The target is a Rhodobacterales response regulator of the type that pairs a CheY-like receiver domain with a winged-helix DNA-binding domain.

Target sequence, which may cover only one domain: MNAASQVLIVDDDQMMLDFTARALLSLGYESATETDAAIALRLLEENLQIRVLVIDLRLKVGSEGAQIARQALAIRPDIRVLLTSGDPAALQFAGRDMPQDVELLPKPYRRHDLAARMSRFIDPDAATIGAGLK

Starting minibinder: SEGEMRIIDQYDKELKAILRKIEKDPSSEKLLNEFFKKLKEFKDTIERFKRKGLIDQDEYRRGKKRVANLINYLSLILDEAEAKAN

The predicted pose of the binder on its target:
Amino acid sequence: MNAASQVLIVDDDQMMLDFTARALLSLGYESATETDAAIALRLLEENLQIRVLVIDLRLKVGSEGAQIARQALAIRPDIRVLLTSGDPAALQFAGRDMPQDVELLPKPYRRHDLAARMSRFIDPDAATIGAGLK
Amino acid sequence: SEGEMRIIDQYDKELKAILRKIEKDPSSEKLLNEFFKKLKEFKDTIERFKRKGLIDQDEYRRGKKRVANLINYLSLILDEAEAKAN
Repeated sequence: MNAASQVLIVDDDQMMLDFTARALLSLGYESATETDAAIALRLLEENLQIRVLVIDLRLKVGSEGAQIARQALAIRPDIRVLLTSGDPAALQFAGRDMPQDVELLPKPYRRHDLAARMSRFIDPDAATIGAGLK
Repeated sequence: SEGEMRIIDQYDKELKAILRKIEKDPSSEKLLNEFFKKLKEFKDTIERFKRKGLIDQDEYRRGKKRVANLINYLSLILDEAEAKAN
């Protein structure tokens, strides 16, 4: 685990982890990646510098990203969650009962989608000042 | 079911191989056309397997996740190439 990581990415697809981590790094955000939901929850509990969880709706059989997101917020109420899926209907359905700390990020997500979300979650003062045209 | 999942795995493997080539040459129209042609075949194959009852709902969802991820990989590869060109 990189001690500078502010983002934890959870997906059972290693290539998805690799490409998302690369996109975030190009935006100036270091991330940790994980395929296992139980390990991801321990990482959140043990690493308070993590501010954002990016988690796929469909993990390994028996693990649902929406349920893991609820568990993550129960142990770390200070984080923001991006719940992601390539199935828009499933994502909307899962999002019905989620707290406002959870936002939906449909696949395919672009580098600029990640930039906008991270700017708002991690650097909100910079985004607010720019929009205000001081 | 097992035989159909091997076909799905093979499509995924072949599409990822094309993506590695695109990563090294992201402006190649030939490689992009090859990727989209094979991706369409993959999508159509998954839908046919589901319609004919050859894969269950869980297998179908896993196949669709692979398709969505393959599209996402290409999008991020092209975004990275565009960022480097600027």

All structures and effects on binding described here are computed, and none comes from experiment.

The first mutant combines L19F, R61Y and L76D. In the starting binder, Leu19 grazes the target's Met15, Arg61 lies against the like-charged Arg58, and Leu76 rests on Phe19 and Arg110. This variant is predicted to be a far weaker binder than the start, which remains the working design. No reliable bound arrangement emerges, so there are no new contacts to read. A carboxylate beside the target's Phe19 is a plausible liability, but any of the swaps could contribute.

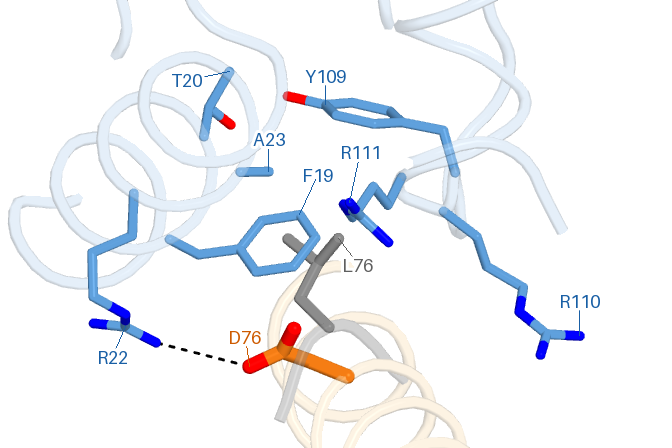
The L76D swap, with the old side chain in gray, the new one in orange, and target residues including Phe19 and Arg110 in blue. Only one of the repeated predictions is pictured each time, with dashes for its possible hydrogen bonds; the description keeps to bonds found in a majority of the models.

The next mutant carries N69Q and E80Q. The binder's Asn69 hydrogen-bonds to the target's Asp13 and Lys107 and touches Met16, while Glu80 forms a salt bridge with Arg22. Together, the changes greatly decrease predicted affinity. Again the complex cannot be modelled with confidence. Glutamine's extra methylene may push the amide at position 69 past its partners, though that swap is not tested alone.

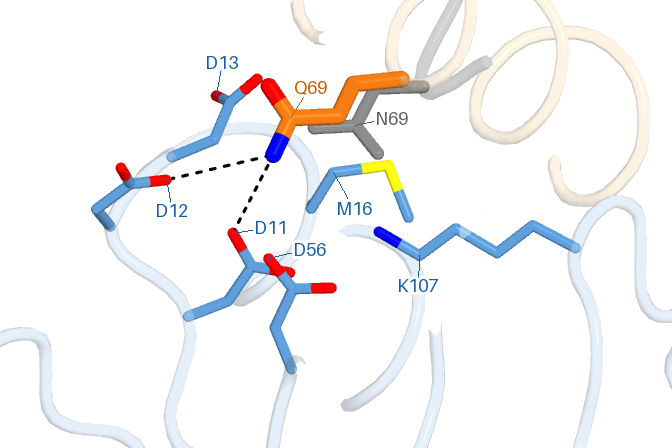
N69Q among the target's Asp11, Asp13, Met16 and Lys107.

E23Y and Y73R replace a glutamate that touches the target's Phe19 and pairs with Arg22, and a tyrosine that covers Met15, Met16 and Phe19 while hydrogen-bonding to Asp13. The variant shows much poorer computed binding. The binder's Tyr23 still meets both partners, and Arg73 forms a salt bridge with Asp13 but leaves Met16. A charged group probably suits this greasy patch badly, even with a countercharge at its edge.

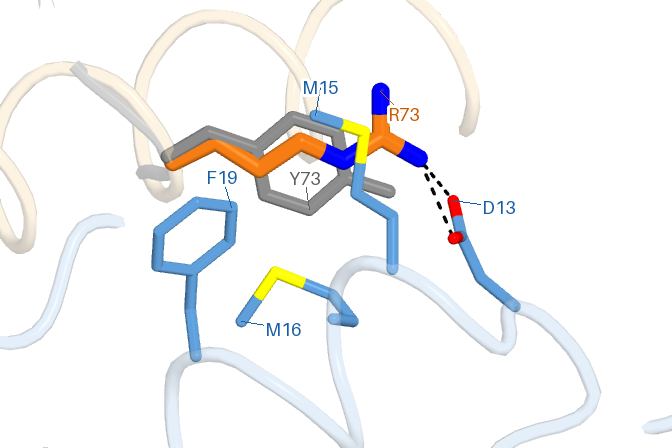
Y73R beside the target's Asp13, Met15, Met16 and Phe19.

N72Q and S75V come next. The binder's Asn72 sits against the target's Met16 and Pro108 and hydrogen-bonds to the Tyr109 backbone, whereas Ser75 only brushes Pro108 and Arg110. Predicted affinity goes up, and both swaps enter the working design. Gln72 keeps the old contacts and adds packing against Tyr109, and Val75 settles on Arg110. Nearby, the binder's Tyr73 gains a hydrogen bond to the Met16 backbone and its Leu76 leaves Arg110. Fuller coverage of the target's Pro108 to Arg110 loop is the likely benefit.

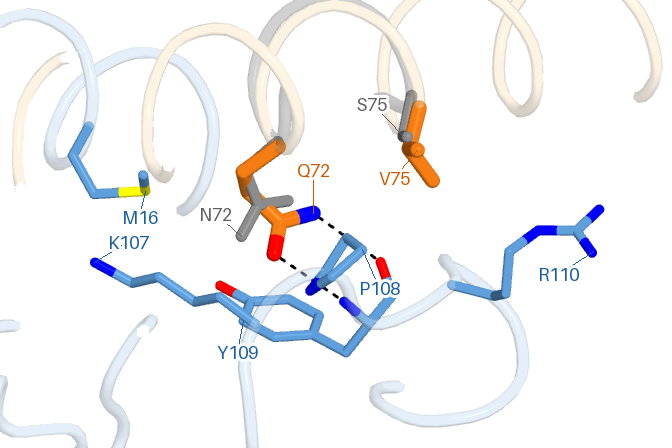
N72Q and S75V with the target's Met16, Pro108, Tyr109 and Arg110.

N69H and D79Y alter the asparagine between the target's Asp13 and Lys107 and an aspartate that lies along Arg110 and Arg111, pairing with the first and hydrogen-bonding to the backbone of the second. With these on the binder, modelled binding is sharply down against the working design. His69 keeps the hydrogen bonds and adds one to the target's Asp11, but Tyr79 retains only packing against Arg110. The cost may come from releasing Arg111 or from crowding a ring into position 69.

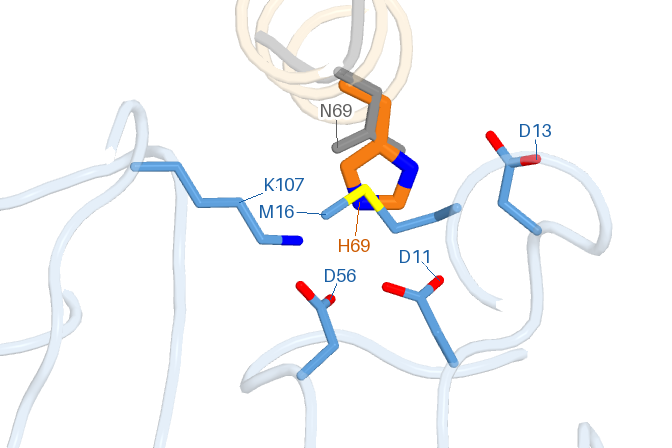
N69H near the target's Asp11, Asp13, Met16 and Lys107.

V75E and D79Q change the valine resting on the target's Arg110 and the aspartate paired with it. In the prediction, the pair seems to hurt binding badly. The salt bridge passes to the binder's Glu75, and Gln79 keeps the packing and the backbone hydrogen bond. So little is lost that the contacts do not explain the drop.

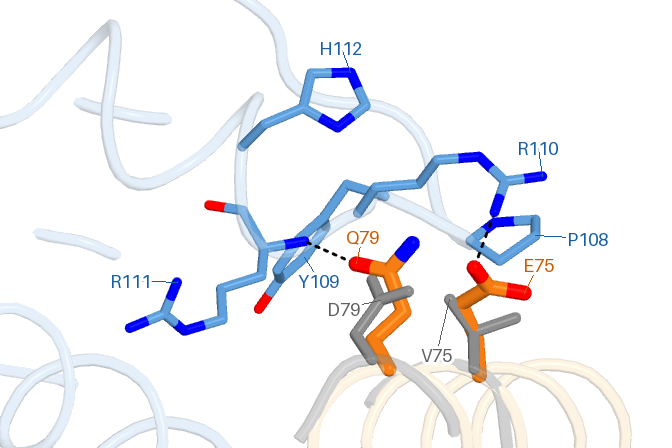
V75E and D79Q along the target's Pro108, Arg110 and Arg111.

D79E and E80Q lengthen the acid that holds the target's Arg110 and Arg111 and neutralize the one paired with Arg22. This variant is expected to be a weaker binder than the working design. Glu79 keeps its salt bridge and backbone hydrogen bond but no longer lies against Arg111, and Gln80 gives up Arg22. A longer side chain at binder position 79 may fit the loop less closely, although the two effects are not separated.

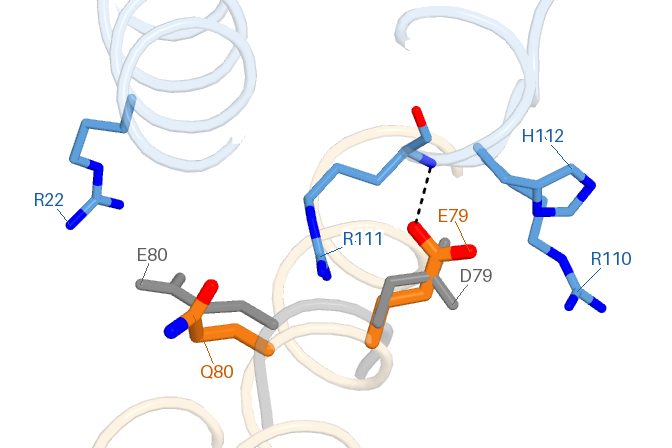
D79E and E80Q with the target's Arg22, Arg110 and Arg111.

K65F is paired with V75K. The binder's Lys65 forms salt bridges with the target's Asp11, Asp12 and Asp56 and hydrogen-bonds to the Arg58 backbone, while Val75 touches Arg110. The double change decreases computed affinity by a wide margin. Phe65 leaves the acidic cluster for the target's Arg58 and Asp87, and Lys75 shifts to Pro108. The lost salt bridges are conspicuous, but repulsion between Lys75 and Arg110 could well be responsible.

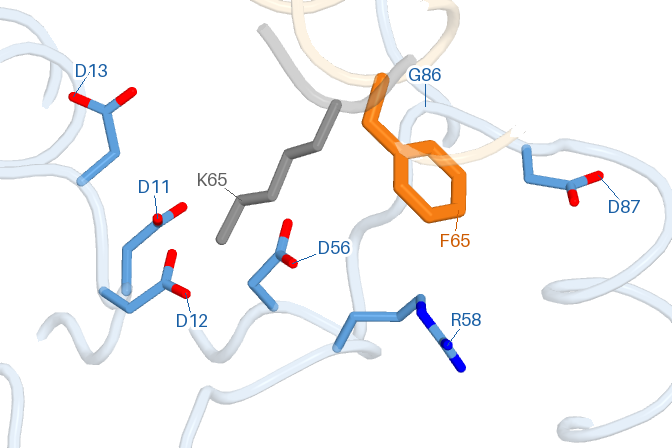
K65F amid the target's Asp11, Asp12, Asp56, Arg58 and Asp87.

K16Y, I71V and E82D affect a lysine on the target's Met15, an isoleucine on Pro108 and a glutamate just within reach of Arg110. The variant shows essentially unchanged predicted binding and is not kept. The binder's Tyr16 and Val71 keep the same partners, and Asp82 makes no lasting contact. These positions appear tolerant when the packing is preserved.

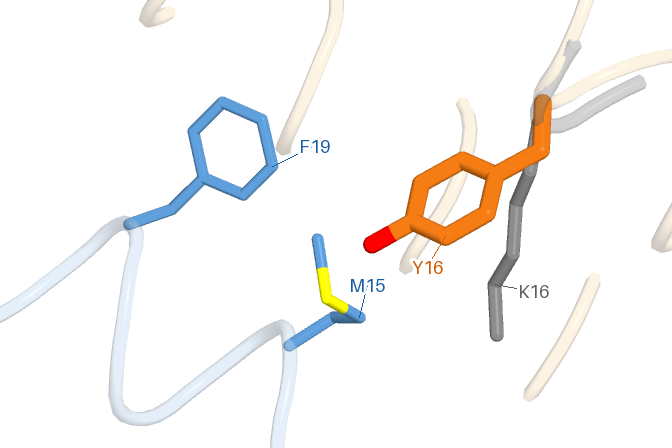
K16Y next to the target's Met15 and Phe19.

Another mutant brings together E23D, R61L and Y73F. The binder's Glu23 pairs with the target's Arg22, Arg61 now only skims Arg58, and Tyr73 covers the Met15, Met16 and Phe19 patch, with hydrogen bonds to Asp13 and the Met16 backbone. Computed affinity rises, and all three swaps are carried forward. Asp23 keeps the salt bridge, Leu61 lies against Arg58, and Phe73 covers the patch without hydrogen bonds. The binder's Asp58 also gains a salt bridge to the target's Arg58. Removing a positive charge near that arginine may help, and the tyrosine hydroxyl looks dispensable.

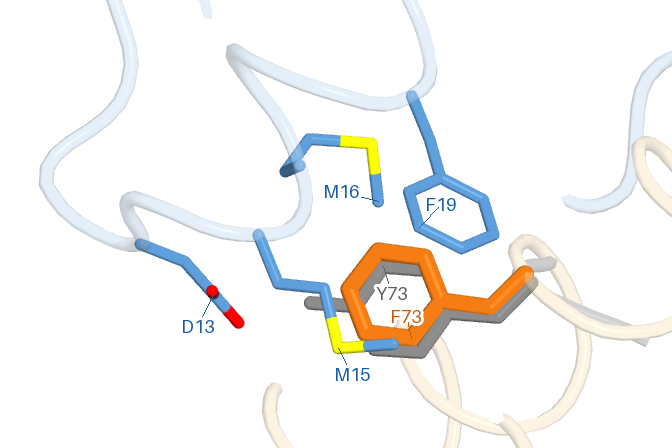
Y73F with the target's Asp13, Met15, Met16 and Phe19.

L19R, N69Y and L76F replace a leucine at the fringe of the target's Met15, the asparagine linking Asp13 and Lys107, and a leucine on Phe19. Predicted binding is far down relative to the working design. The binder's Arg19 and Phe76 both gain packing, but Tyr69 trades its predecessor's hydrogen bonds for one to Asp11. Salt bridges from the binder's Lys16 and Asp58 disappear, and its Phe73 leaves Met16. A bulky ring at position 69 may be unsettling its neighbours.

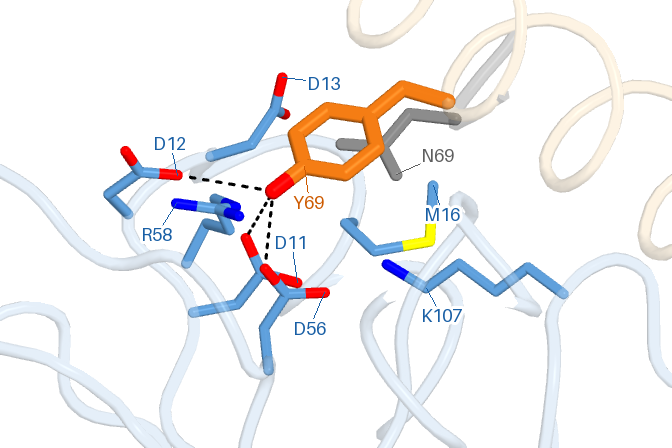
N69Y surrounded by the target's Asp11, Asp13, Met16 and Lys107.

D23W, A68E and Q72L alter the aspartate paired with the target's Arg22, an alanine close to Gly86, and the glutamine bonded to the Tyr109 backbone. The combination seems to do great harm to modelled binding. Trp23 lies on the target's Phe19 and Arg22, Glu68 on Gly86, and Leu72 on Met16 and the loop from Lys107 to Tyr109. The salt bridge and backbone hydrogen bond are gone, and the binder's Val75 slips off Arg110. The added packing apparently cannot make up for these losses.

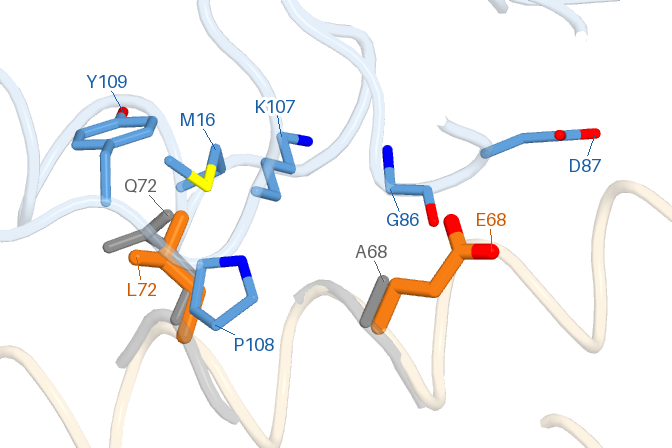
Q72L and A68E near the target's Met16, Gly86, Pro108 and Tyr109.

K65Y and E80Q remove the lysine in the target's acidic cluster and the glutamate paired with Arg22. This variant is predicted to bind about as well as the working design, which stays in place. Tyr65 lies against the target's Arg58 and Asp87, and Gln80 hydrogen-bonds to Ser26. The binder's Ala68 and Ala83 gain packing, while its Asn69 loses the bond to Asp13. Neither charge seems indispensable, which shifts suspicion toward the swaps that earlier accompanied K65F and E80Q.

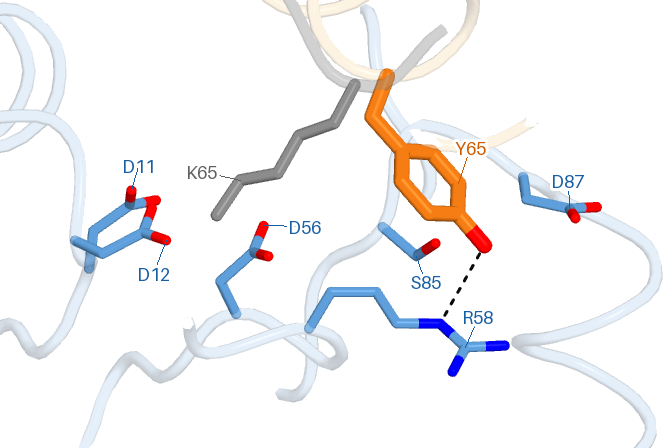
K65Y with the target's Asp11, Asp12, Asp56, Arg58 and Asp87.

K16I, K65V and F73L follow. The binder's Lys16 pairs with the target's Asp13 and touches Met15, Lys65 occupies the acidic cluster, and Phe73 covers the hydrophobic patch. The changes do not appreciably alter computed affinity and are not adopted. Both lysines' salt bridges vanish, but Ile16 stays on Met15 and Leu73 spans the patch, joined by the binder's Arg20 and Asp23. Better packing there may offset the lost charge pairs.

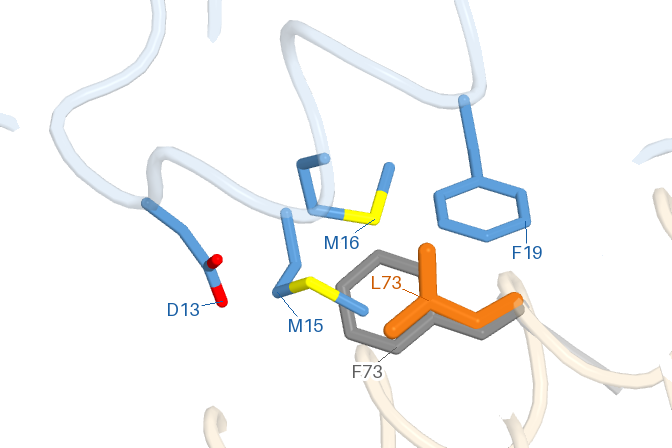
F73L facing the target's Asp13, Met15, Met16 and Phe19.

Q72Y and F73Y put tyrosines in place of the glutamine bonded to the target's Tyr109 backbone and the phenylalanine on the patch. The variant shows far poorer predicted binding. Tyr72 hydrogen-bonds to the target's Thr20 and Tyr109 but lacks the backbone bond, Tyr73 recovers its earlier contacts, and the binder's Val75 moves from Arg110 to Pro108. Since earlier working designs accommodate Tyr73, the ring at position 72 is the likelier cause.

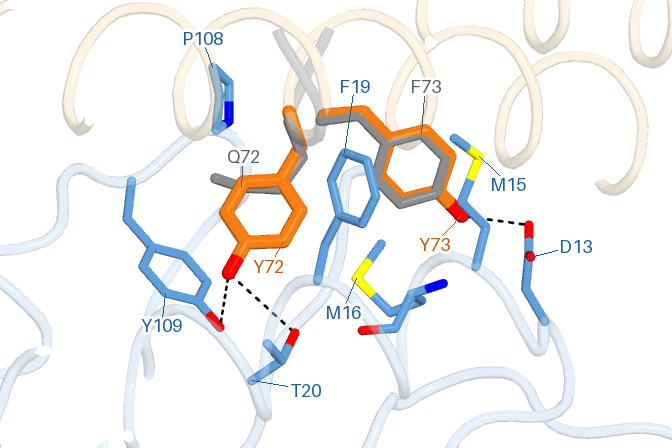
Q72Y and F73Y among the target's Asp13, Met16, Phe19, Thr20 and Tyr109.

R62G and F73L replace an arginine close to the target's like-charged Arg58 and the phenylalanine on Met15, Met16 and Phe19. Predicted affinity moves up, and this mutant becomes the working design. Gly62 hardly reaches the target, and Leu73 keeps the whole patch, again joined by the binder's Arg20 and Asp23. The binder's Asp58 adds a backbone hydrogen bond with Arg58, although Leu61 loses contact there. Reduced repulsion and a closer fit on the patch are both plausible contributors.

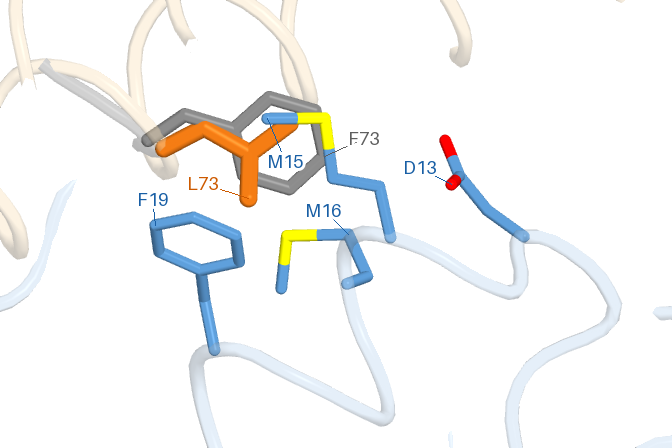
F73L shown with Asp13, Met15, Met16 and Phe19 of the target.

D58A, L76I and D79N change the aspartate paired with the target's Arg58, a leucine now only loosely touching Phe19 and its surroundings, and the aspartate holding Arg110 and Arg111. Modelled binding is about level with the working design, which is retained. Ala58 loses contact, but the binder's Leu61 returns to Arg58 and Ile76 meets Phe19. Asn79 releases Arg110 yet keeps both contacts with Arg111. The salt bridges may be modest contributors, or the new packing may compensate.

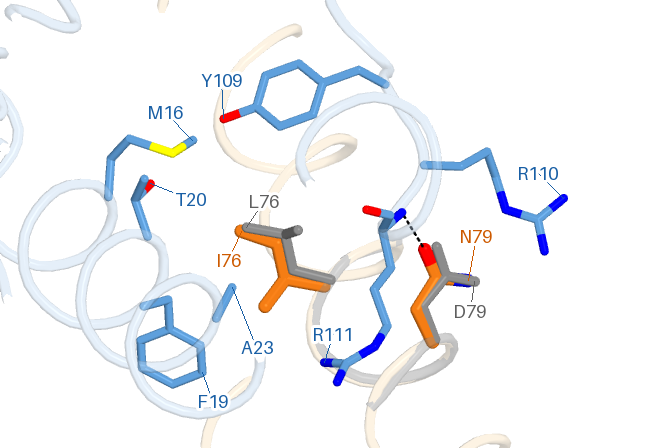
D79N and L76I beside the target's Phe19, Arg110 and Arg111.

The best design overall carries E23D, R61L, R62G, N72Q, Y73L and S75V. It is predicted to bind far better than the start, through a confidently modelled interface.

Final sequence: SEGEMRIIDQYDKELKAILRKIDKDPSSEKLLNEFFKKLKEFKDTIERFKRKGLIDQDEYLGGKKRVANLIQLLVLILDEAEAKAN

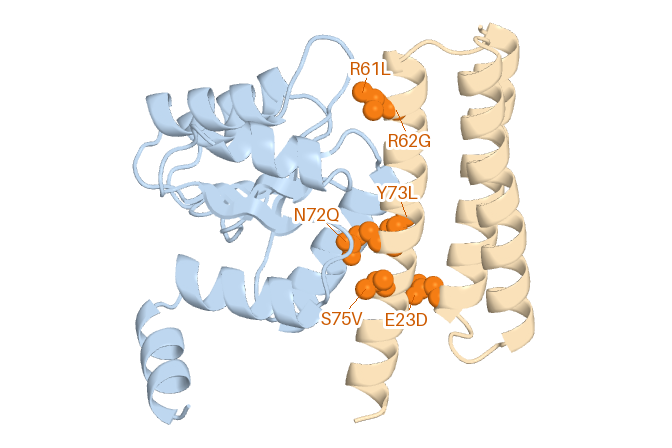
The final complex, with the target in pale blue, the binder in pale orange, and side chains that differ from the start as orange spheres.

The predictions favor a binder whose third helix covers the target's Met15, Met16 and Phe19 with nonpolar side chains. Leucine or phenylalanine serves at binder position 73, supported by Ile77 and, from the first helix, Lys16, Leu19, Arg20 and Asp23, the last also pairing with the target's Arg22. Beside this patch they favor amides of particular lengths: Asn69 between the target's Asp13 and Lys107, and Gln72 reaching the Tyr109 backbone. The target's Arg110 and Arg111 are best met by valine at binder position 75 and a short aspartate, or perhaps asparagine, at 79.

Near the target's Arg58, the favored designs have uncharged residues at binder positions 61 and 62. The binder's Lys65 complements the acidic cluster, but its salt bridges, like those of Lys16, Asp58 and Glu80, can be traded in some combinations without predicted loss. The swaps to avoid, bearing in mind that each is seen only alongside others, are charges at 73, 75 or 76, larger residues at 69 or 79, and replacements at 72 that give up the backbone hydrogen bond.